Client: The target is a transcriptional regulatory protein from Clostridium, or possibly one domain of it: MRERIRYMRAIYSLTQKEIGNALGCAKQYITNIEKNRVNATDEKLEEILLITVKLGEAKKHGNFDEIMQELINTRKEIIEKEK

The starting antibody Fv is: VH: EVKLEESGGGLVQPGGSMKLSCAASGFPLKFVAIDWVRQSPEKGLEWVAEIYIKNGKDAIHYAESVKGRFTVSRDDSKSSVYLQMNSLRAEDTGIYYCSGEAYAYWGQGTLVTVSA VL: QVVLTQSPGIMSASPGEKVTITCSASSSVNNVYWFQQKPGTSPKLWIYSTNNLASGVPARFRGSGSGTSYSLTISRMEAEDAATYYCQQSSNGIVTFGGGTKLEIK

Computed backbone of the complex, before any changes:
Amino acid sequence: MRERIRYMRAIYSLTQKEIGNALGCAKQYITNIEKNRVNATDEKLEEILLITVKLGEAKKHGNFDEIMQELINTRKEIIEKEK
Amino acid sequence: EVKLEESGGGLVQPGGSMKLSCAASGFPLKFVAIDWVRQSPEKGLEWVAEIYIKNGKDAIHYAESVKGRFTVSRDDSKSSVYLQMNSLRAEDTGIYYCSGEAYAYWGQGTLVTVSA
Amino acid sequence: QVVLTQSPGIMSASPGEKVTITCSASSSVNNVYWFQQKPGTSPKLWIYSTNNLASGVPARFRGSGSGTSYSLTISRMEAEDAATYYCQQSSNGIVTFGGGTKLEIK
């Protein structure tokens, strides 16, 4: 799954920083995931892959900035509700 | 490994209908954007439609030339995507491919011939 | 809709020759993708995001360009490189392909 994340990100012309912004993490974490330098659950890897596809399709359809902001706002709302 | 296989093509009269299938294996469909692309000598490669999961729901897009006539759907239990083609015209003739993951994977194609 | 115009439509090259195929866009695009197709087979992703070789593509291939002008280059033609090459873009939500360049071996 990690190599598939790297491959899909590259094919969609996405940067590790873009994926990290959507997840709320540093780009280095994405680098470490792709290079198998950190442990991650299957659920985390699936989340990263789903976000990769969503952002890639958003670039393809010209609404990347809108979708990125939606992802960021959704994470902020979830964090606030868990308090 | 991702593998795609189209089926359902054949000969049909103008104004008729046809349903194409794209069977996917080697990866769950929820992680794959699937595109329909057709090819003819007159027009070359032409994008037709796309389906992927966005926020737990299907996101579907169509080329202007097929809007209102073609419908894309998916069935995750069969790992399949479908293209329902209605009101077919001679210019819809071609080889229809399903392609996945930003065109990284292609099926073998299925021929659709629309002729009186 | 962005129109991609490929040039030349057909060309021949001898083994060892440098080959350049161009793709001109009617308006600026962010990236171009290239596909190789041989008779009786499906297109294959060959170069993605303008200048990255897809898996298994020989190092003699190179993609380049920006804005409205993109190219695929083969540094030394080989017989197996004879095929039709298509460029593709999707920067504005509408996917378009070039008309193709048929590359033949002399």

Consultant: All structures and outcomes here are computed predictions, with no binding measurements behind them.

Client: Numbering each chain sequentially, what about phenylalanine in place of heavy-chain Leu29, with tyrosine in place of light-chain Ser90?

Consultant: Leu29 has no steady target contact, while Ser90 rests against the target's Lys60. This candidate is expected to be a stronger binder and becomes the baseline. Tyr90 keeps that contact and hydrogen-bonds to the lysine's backbone. Phe29 makes no lasting contact, but the pose shifts, bringing heavy-chain Pro28 onto the target's Leu50 and Val53. Either edit could be responsible.

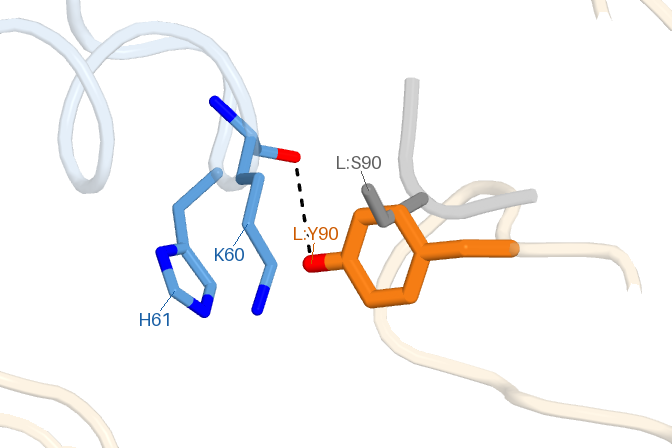
Tyrosine in place of light-chain Ser90 near the target's Lys60 and His61, with the old side chain gray, the new orange and target residues blue. Only one of the repeated predictions is pictured each time, with dashes for its possible hydrogen bonds; the text counts only contacts that most of the models share.

Client: How about glycine in place of heavy-chain Ala33, and serine in place of light-chain Tyr90?

Consultant: Ala33's backbone hydrogen-bonds to the target's Glu57, and Tyr90 holds its Lys60. A much weaker binder is expected. Gly33 keeps the backbone bond, but Ser90 loses hold of the lysine. That loss may matter, as may glycine's flexibility.

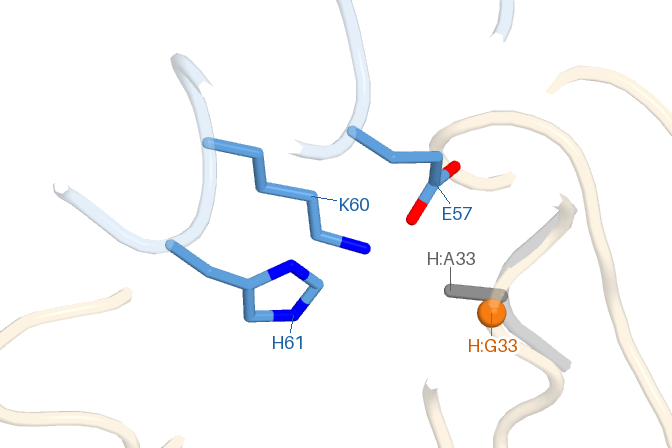
Glycine in place of heavy-chain Ala33, with the target's Glu57, Lys60 and His61.

Client: And tyrosine in place of heavy-chain Ala33, with histidine in place of light-chain Tyr48?

Consultant: Ala33 bonds to the target's Glu57; Tyr48 lies against its Ala10 and Ile11. The pair is expected to give a weaker binder. His48 keeps both contacts, while Tyr33 meets the target's Val53 and Glu57 without the backbone bond. The pose shifts and heavy-chain Pro28 loses its hydrophobic contacts, perhaps because the new tyrosine needs room.

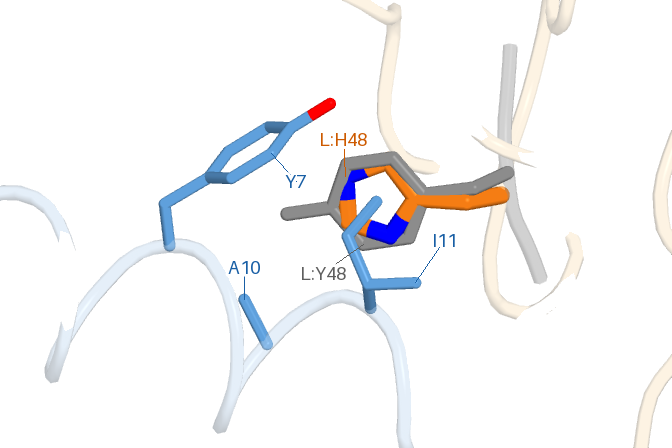
Histidine in place of light-chain Tyr48, with the target's Tyr7, Ala10 and Ile11.

Client: What of tryptophan in place of heavy-chain Phe27, plus asparagine in place of light-chain Tyr90?

Consultant: Phe27 only grazes the target's Arg4, and Tyr90 bonds to its Lys60 backbone. Expect a weaker binder. Trp27 leans on the arginine, and Asn90 touches the lysine without the hydrogen bond. The shifted pose also loses heavy-chain Ala33's bond to the target's Glu57, so the losses plausibly outweigh the gains.

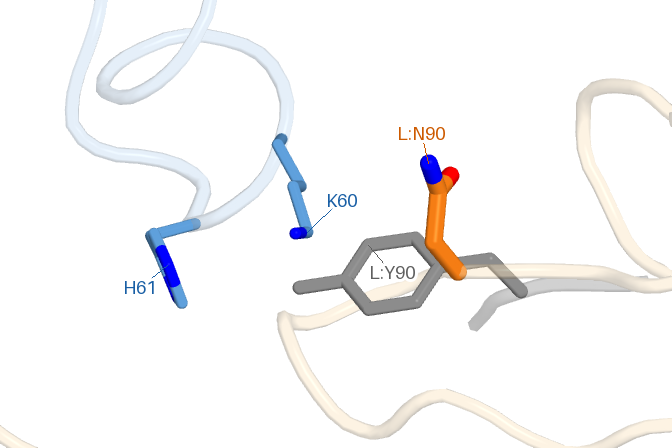
Asparagine in place of light-chain Tyr90, with the target's Lys60 and His61.

Client: Suppose we put leucine in place of heavy-chain Ala104?

Consultant: This CDR-H3 alanine brushes the target's Met8 and Ile11. With leucine, the candidate is expected to be a weaker binder. Leu104 only skims the methionine, so its bulk adds no packing and may fit the loop poorly.

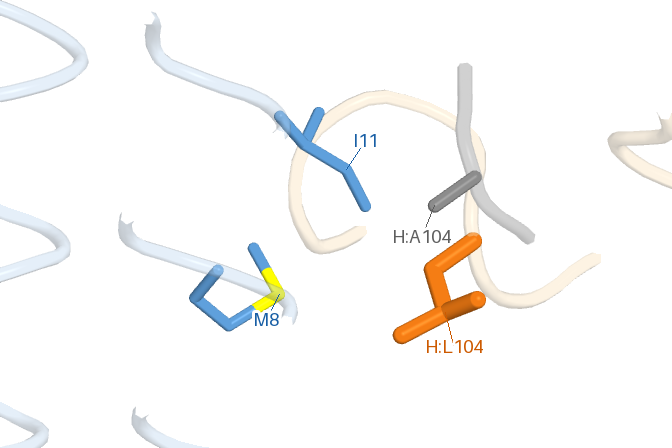
Leucine in place of heavy-chain Ala104, with the target's Met8 and Ile11.

Client: What does tyrosine in place of heavy-chain Phe27 do?

Consultant: Phe27, in CDR-H1, makes only glancing contact with the target's Arg4. The expectation is a weaker binder. Tyr27 sits more firmly on the arginine, but the pose moves and heavy-chain Pro28 leaves the target's Leu50 and Val53. As with tryptophan, a larger ring seems to gain local contact at its neighbours' expense.

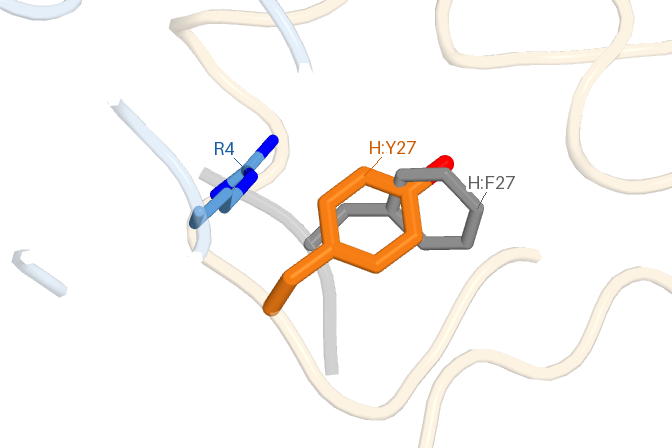
Tyrosine in place of heavy-chain Phe27 near the target's Arg4, with the old binder laid onto the new pose.

Client: How about aspartate in place of heavy-chain Phe31, with serine in place of light-chain Tyr90?

Consultant: Phe31 covers the target's Leu50 and Lys54, and Tyr90 grips its Lys60. This is expected to be a far weaker binder. Asp31 reaches only the leucine, and Ser90 touches Lys60 without a hydrogen bond. A charge against a hydrophobic surface is probably costly, though either lost ring could contribute.

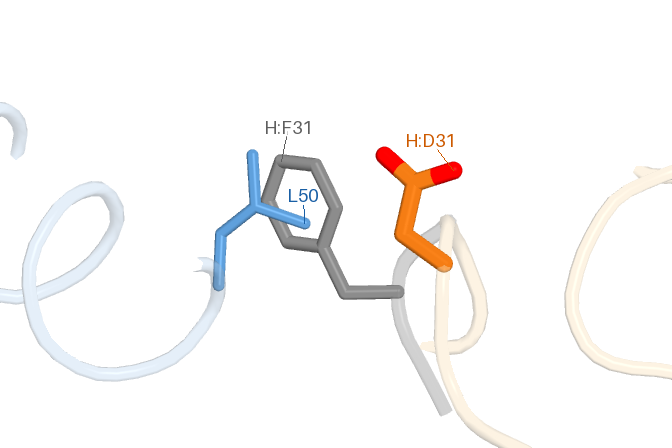
Aspartate in place of heavy-chain Phe31 near the target's Leu50, with the old binder laid onto the new pose.

Client: And tryptophan in place of heavy-chain Tyr105?

Consultant: Tyr105, in CDR-H3, rests on the target's Met8. The edit is expected to make a weaker binder. Trp105 leaves the methionine and just brushes the target's Arg4, while a pose shift strips heavy-chain Pro28 of its contacts. The double ring may be too large here.

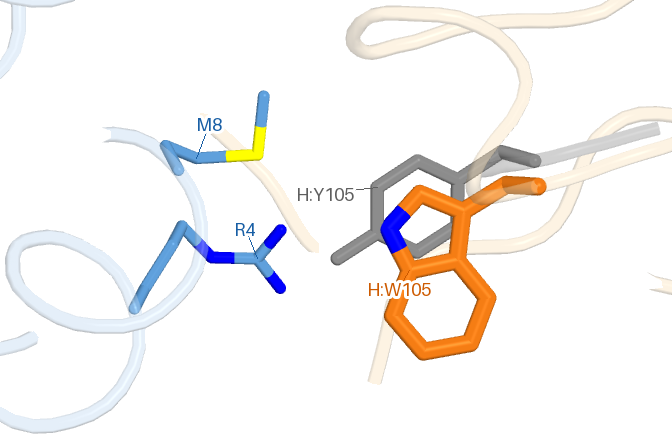
Tryptophan in place of heavy-chain Tyr105, with the target's Arg4 and Met8.

Client: In the heavy chain, what about asparagine in place of Gly26, phenylalanine in place of Pro28 and asparagine in place of Phe31?

Consultant: Gly26's backbone bonds to the target's Arg4, Pro28 touches its Leu50 and Val53, and Phe31 its Leu50 and Lys54. Together these are expected to yield a weaker binder. Asn26 loses the bond, Phe28 meets the target's Glu46 and Leu49 instead, and Asn31 retains only Leu50. CDR-H1 probably fits this helix less well, but no single edit can be blamed.

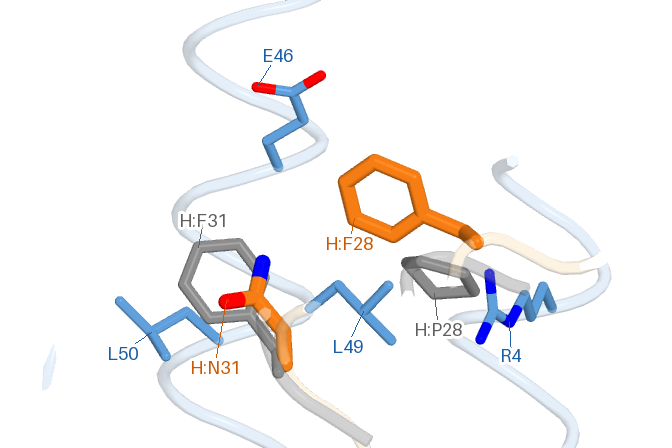
Phenylalanine and asparagine in place of heavy-chain Pro28 and Phe31 near the target's Arg4, Glu46, Leu49 and Leu50, with the old binder laid onto the new pose.

Client: What about lysine in place of heavy-chain Gly26, and alanine in place of light-chain Ser49?

Consultant: Gly26 bonds through its backbone to the target's Arg4, and Ser49 hydrogen-bonds to its Ser13. An about equally strong binder is expected, so the baseline stays. Lys26 preserves the backbone bond, while Ala49 merely grazes the serine. The lost bond may matter little, or be offset by heavy-chain Tyr52 newly touching the target's Glu57.

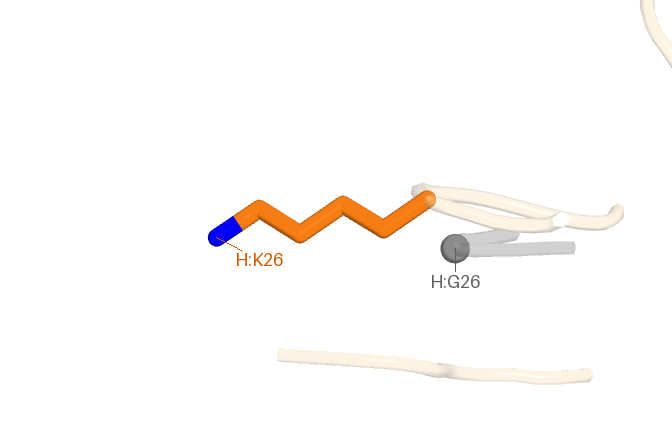
Lysine in place of heavy-chain Gly26, with no target residue close enough to draw.

Client: And glycine in place of light-chain Ala54?

Consultant: Ala54, in CDR-L2, lightly touches the target's Tyr7. This one is expected to be a stronger binder and becomes the baseline. Gly54 touches just as lightly, but light-chain Tyr48 now packs against Tyr7. Removing the methyl group may let the loop settle closer.

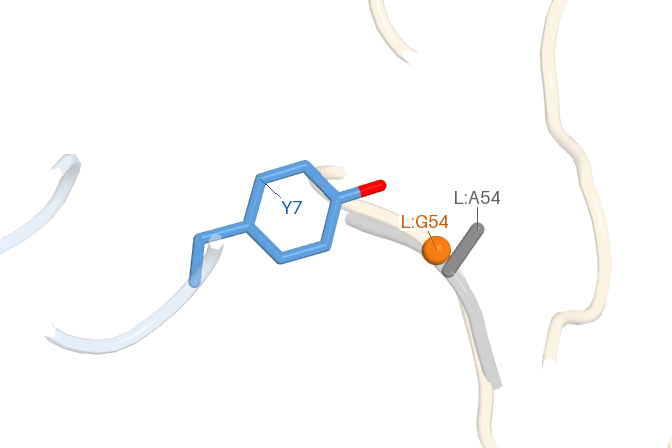
Glycine in place of light-chain Ala54, with the target's Tyr7.

Client: How about isoleucine in place of heavy-chain Glu101, methionine in place of heavy-chain Ala102 and asparagine in place of light-chain Gly93?

Consultant: Glu101 forms a salt bridge with the target's Arg4 and touches its Met8; Ala102 touches its Tyr12. Gly93 has no stable contact. A stronger binder is expected, and all three edits enter the baseline. Ile101 gives up the salt bridge but packs against the target's Met8 and Tyr12, while Met102 spans its Ile11, Tyr12 and Lys60. Asn93 still has no steady partner, and light-chain Tyr48 leaves the target's Tyr7. Covering this hydrophobic patch likely helps, though no edit is isolated.

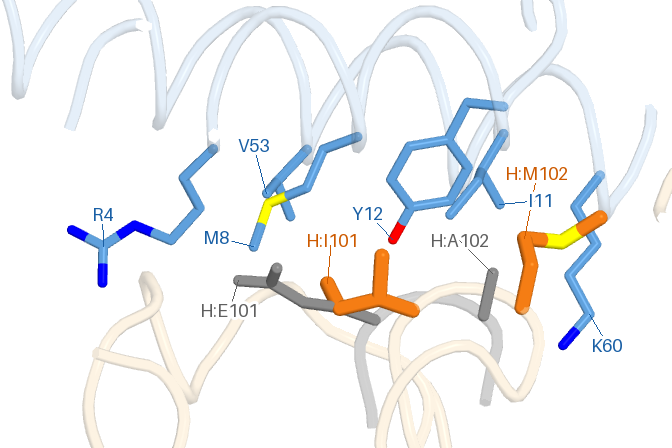
Isoleucine and methionine in place of heavy-chain Glu101 and Ala102, with the target's Arg4, Met8, Ile11, Tyr12, Val53 and Lys60.

Client: What of lysine in place of heavy-chain Glu50, with asparagine in place of light-chain Ser55?

Consultant: Glu50 makes a salt bridge to the target's Lys60 and a hydrogen bond to its His61. Ser55 rests on the target's Tyr7, bonding to it through the backbone. The result is expected to be a much weaker binder. Lys50 loses both partners, whereas Asn55 keeps Tyr7 and adds hydrogen bonds to the target's Glu3 and Arg6. Reversing the charge facing Lys60 is the likely cause.

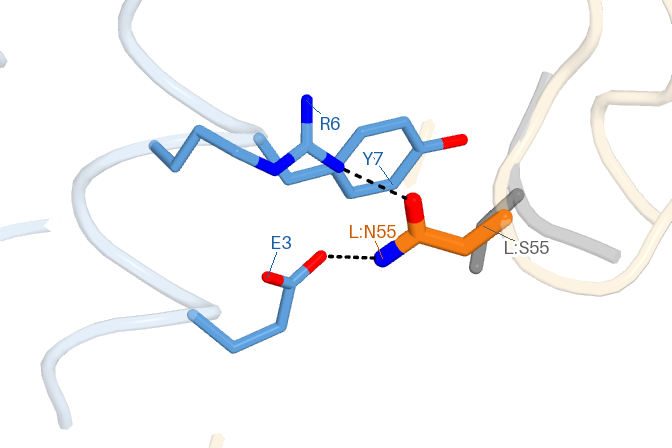
Asparagine in place of light-chain Ser55, with the target's Glu3, Arg6 and Tyr7.

Client: In the heavy chain, what about serine in place of Pro28, arginine in place of Tyr52 and threonine in place of Ile101?

Consultant: Pro28 lies against the target's Leu49, Leu50 and Val53, Tyr52 against its His61, and Ile101 against its Met8 and Tyr12. Expect a far weaker binder. The complex cannot be placed with confidence, so the new contacts are unknown. Making three packing residues more polar at once may remove too much support.

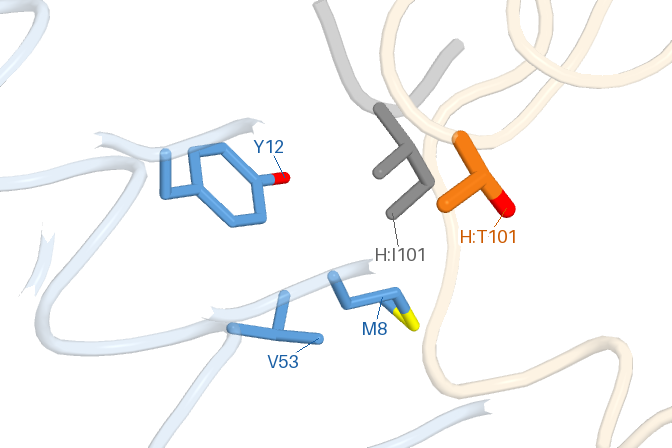
Threonine in place of heavy-chain Ile101, with the target's Met8, Tyr12 and Val53.

Client: And tryptophan in place of heavy-chain Ala33?

Consultant: Ala33 contributes its backbone bond to the target's Glu57. Here a much weaker binder is expected. Trp33 keeps that bond and reaches the target's Lys60 and His61, but heavy-chain Glu50 loses its bonds to both. The ring apparently crowds out more valuable polar contacts.

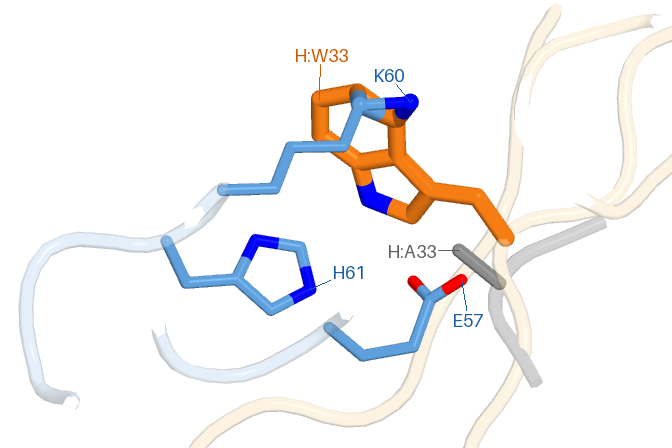
Tryptophan in place of heavy-chain Ala33, with the target's Glu57, Lys60 and His61.

Client: What does glutamate in place of heavy-chain Tyr52 do?

Consultant: Tyr52, in CDR-H2, leans on the target's His61. The candidate is expected to be a weaker binder. Glu52 keeps the contact and adds a hydrogen bond, so the contacts don't explain the outcome.

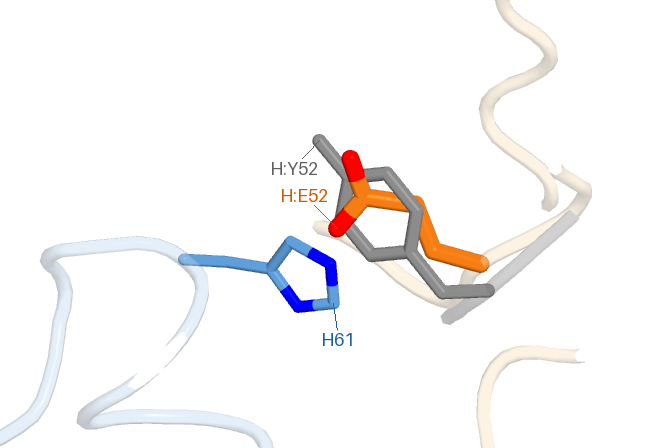
Glutamate in place of heavy-chain Tyr52, with the target's His61.

Client: Which design is best overall?

Consultant: The baseline carrying heavy-chain Phe29, Ile101 and Met102 with light-chain Gly54, Tyr90 and Asn93. It is expected to be a far stronger binder than the start, and its interface is confidently modelled: VH: EVKLEESGGGLVQPGGSMKLSCAASGFPFKFVAIDWVRQSPEKGLEWVAEIYIKNGKDAIHYAESVKGRFTVSRDDSKSSVYLQMNSLRAEDTGIYYCSGIMYAYWGQGTLVTVSA VL: QVVLTQSPGIMSASPGEKVTITCSASSSVNNVYWFQQKPGTSPKLWIYSTNNLGSGVPARFRGSGSGTSYSLTISRMEAEDAATYYCQQYSNNIVTFGGGTKLEIK

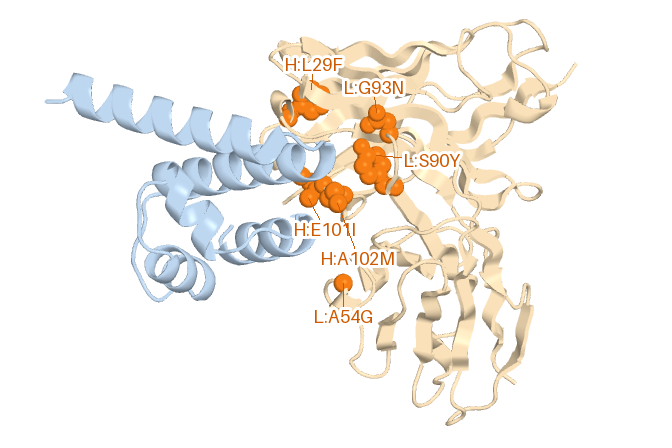
The whole final complex, with the target pale blue, the binder pale orange and side chains that differ from the start as orange spheres.

Client: What does this target want from a binder?

Consultant: The predictions favor hydrophobic cover on two patches. The target's Met8, Ile11 and Tyr12 take heavy-chain Ile101, Met102 and Tyr105; its Leu49, Leu50 and Val53 take heavy-chain Pro28, Phe31 and Val32. The target's Lys60 suits acidic partners, heavy-chain Asp35 and Glu50, while its His61 bonds to that glutamate and rests against heavy-chain Tyr52. In the light chain, the predictions favor glycine at 54, near the target's Tyr7, and tyrosine at 90, although that tyrosine is never varied alone.

They disfavor extra bulk at heavy-chain 27, 33, 104 and 105. Also best avoided, judging from combined edits, are a positive charge at heavy-chain 50 and polar replacements on the hydrophobic patches.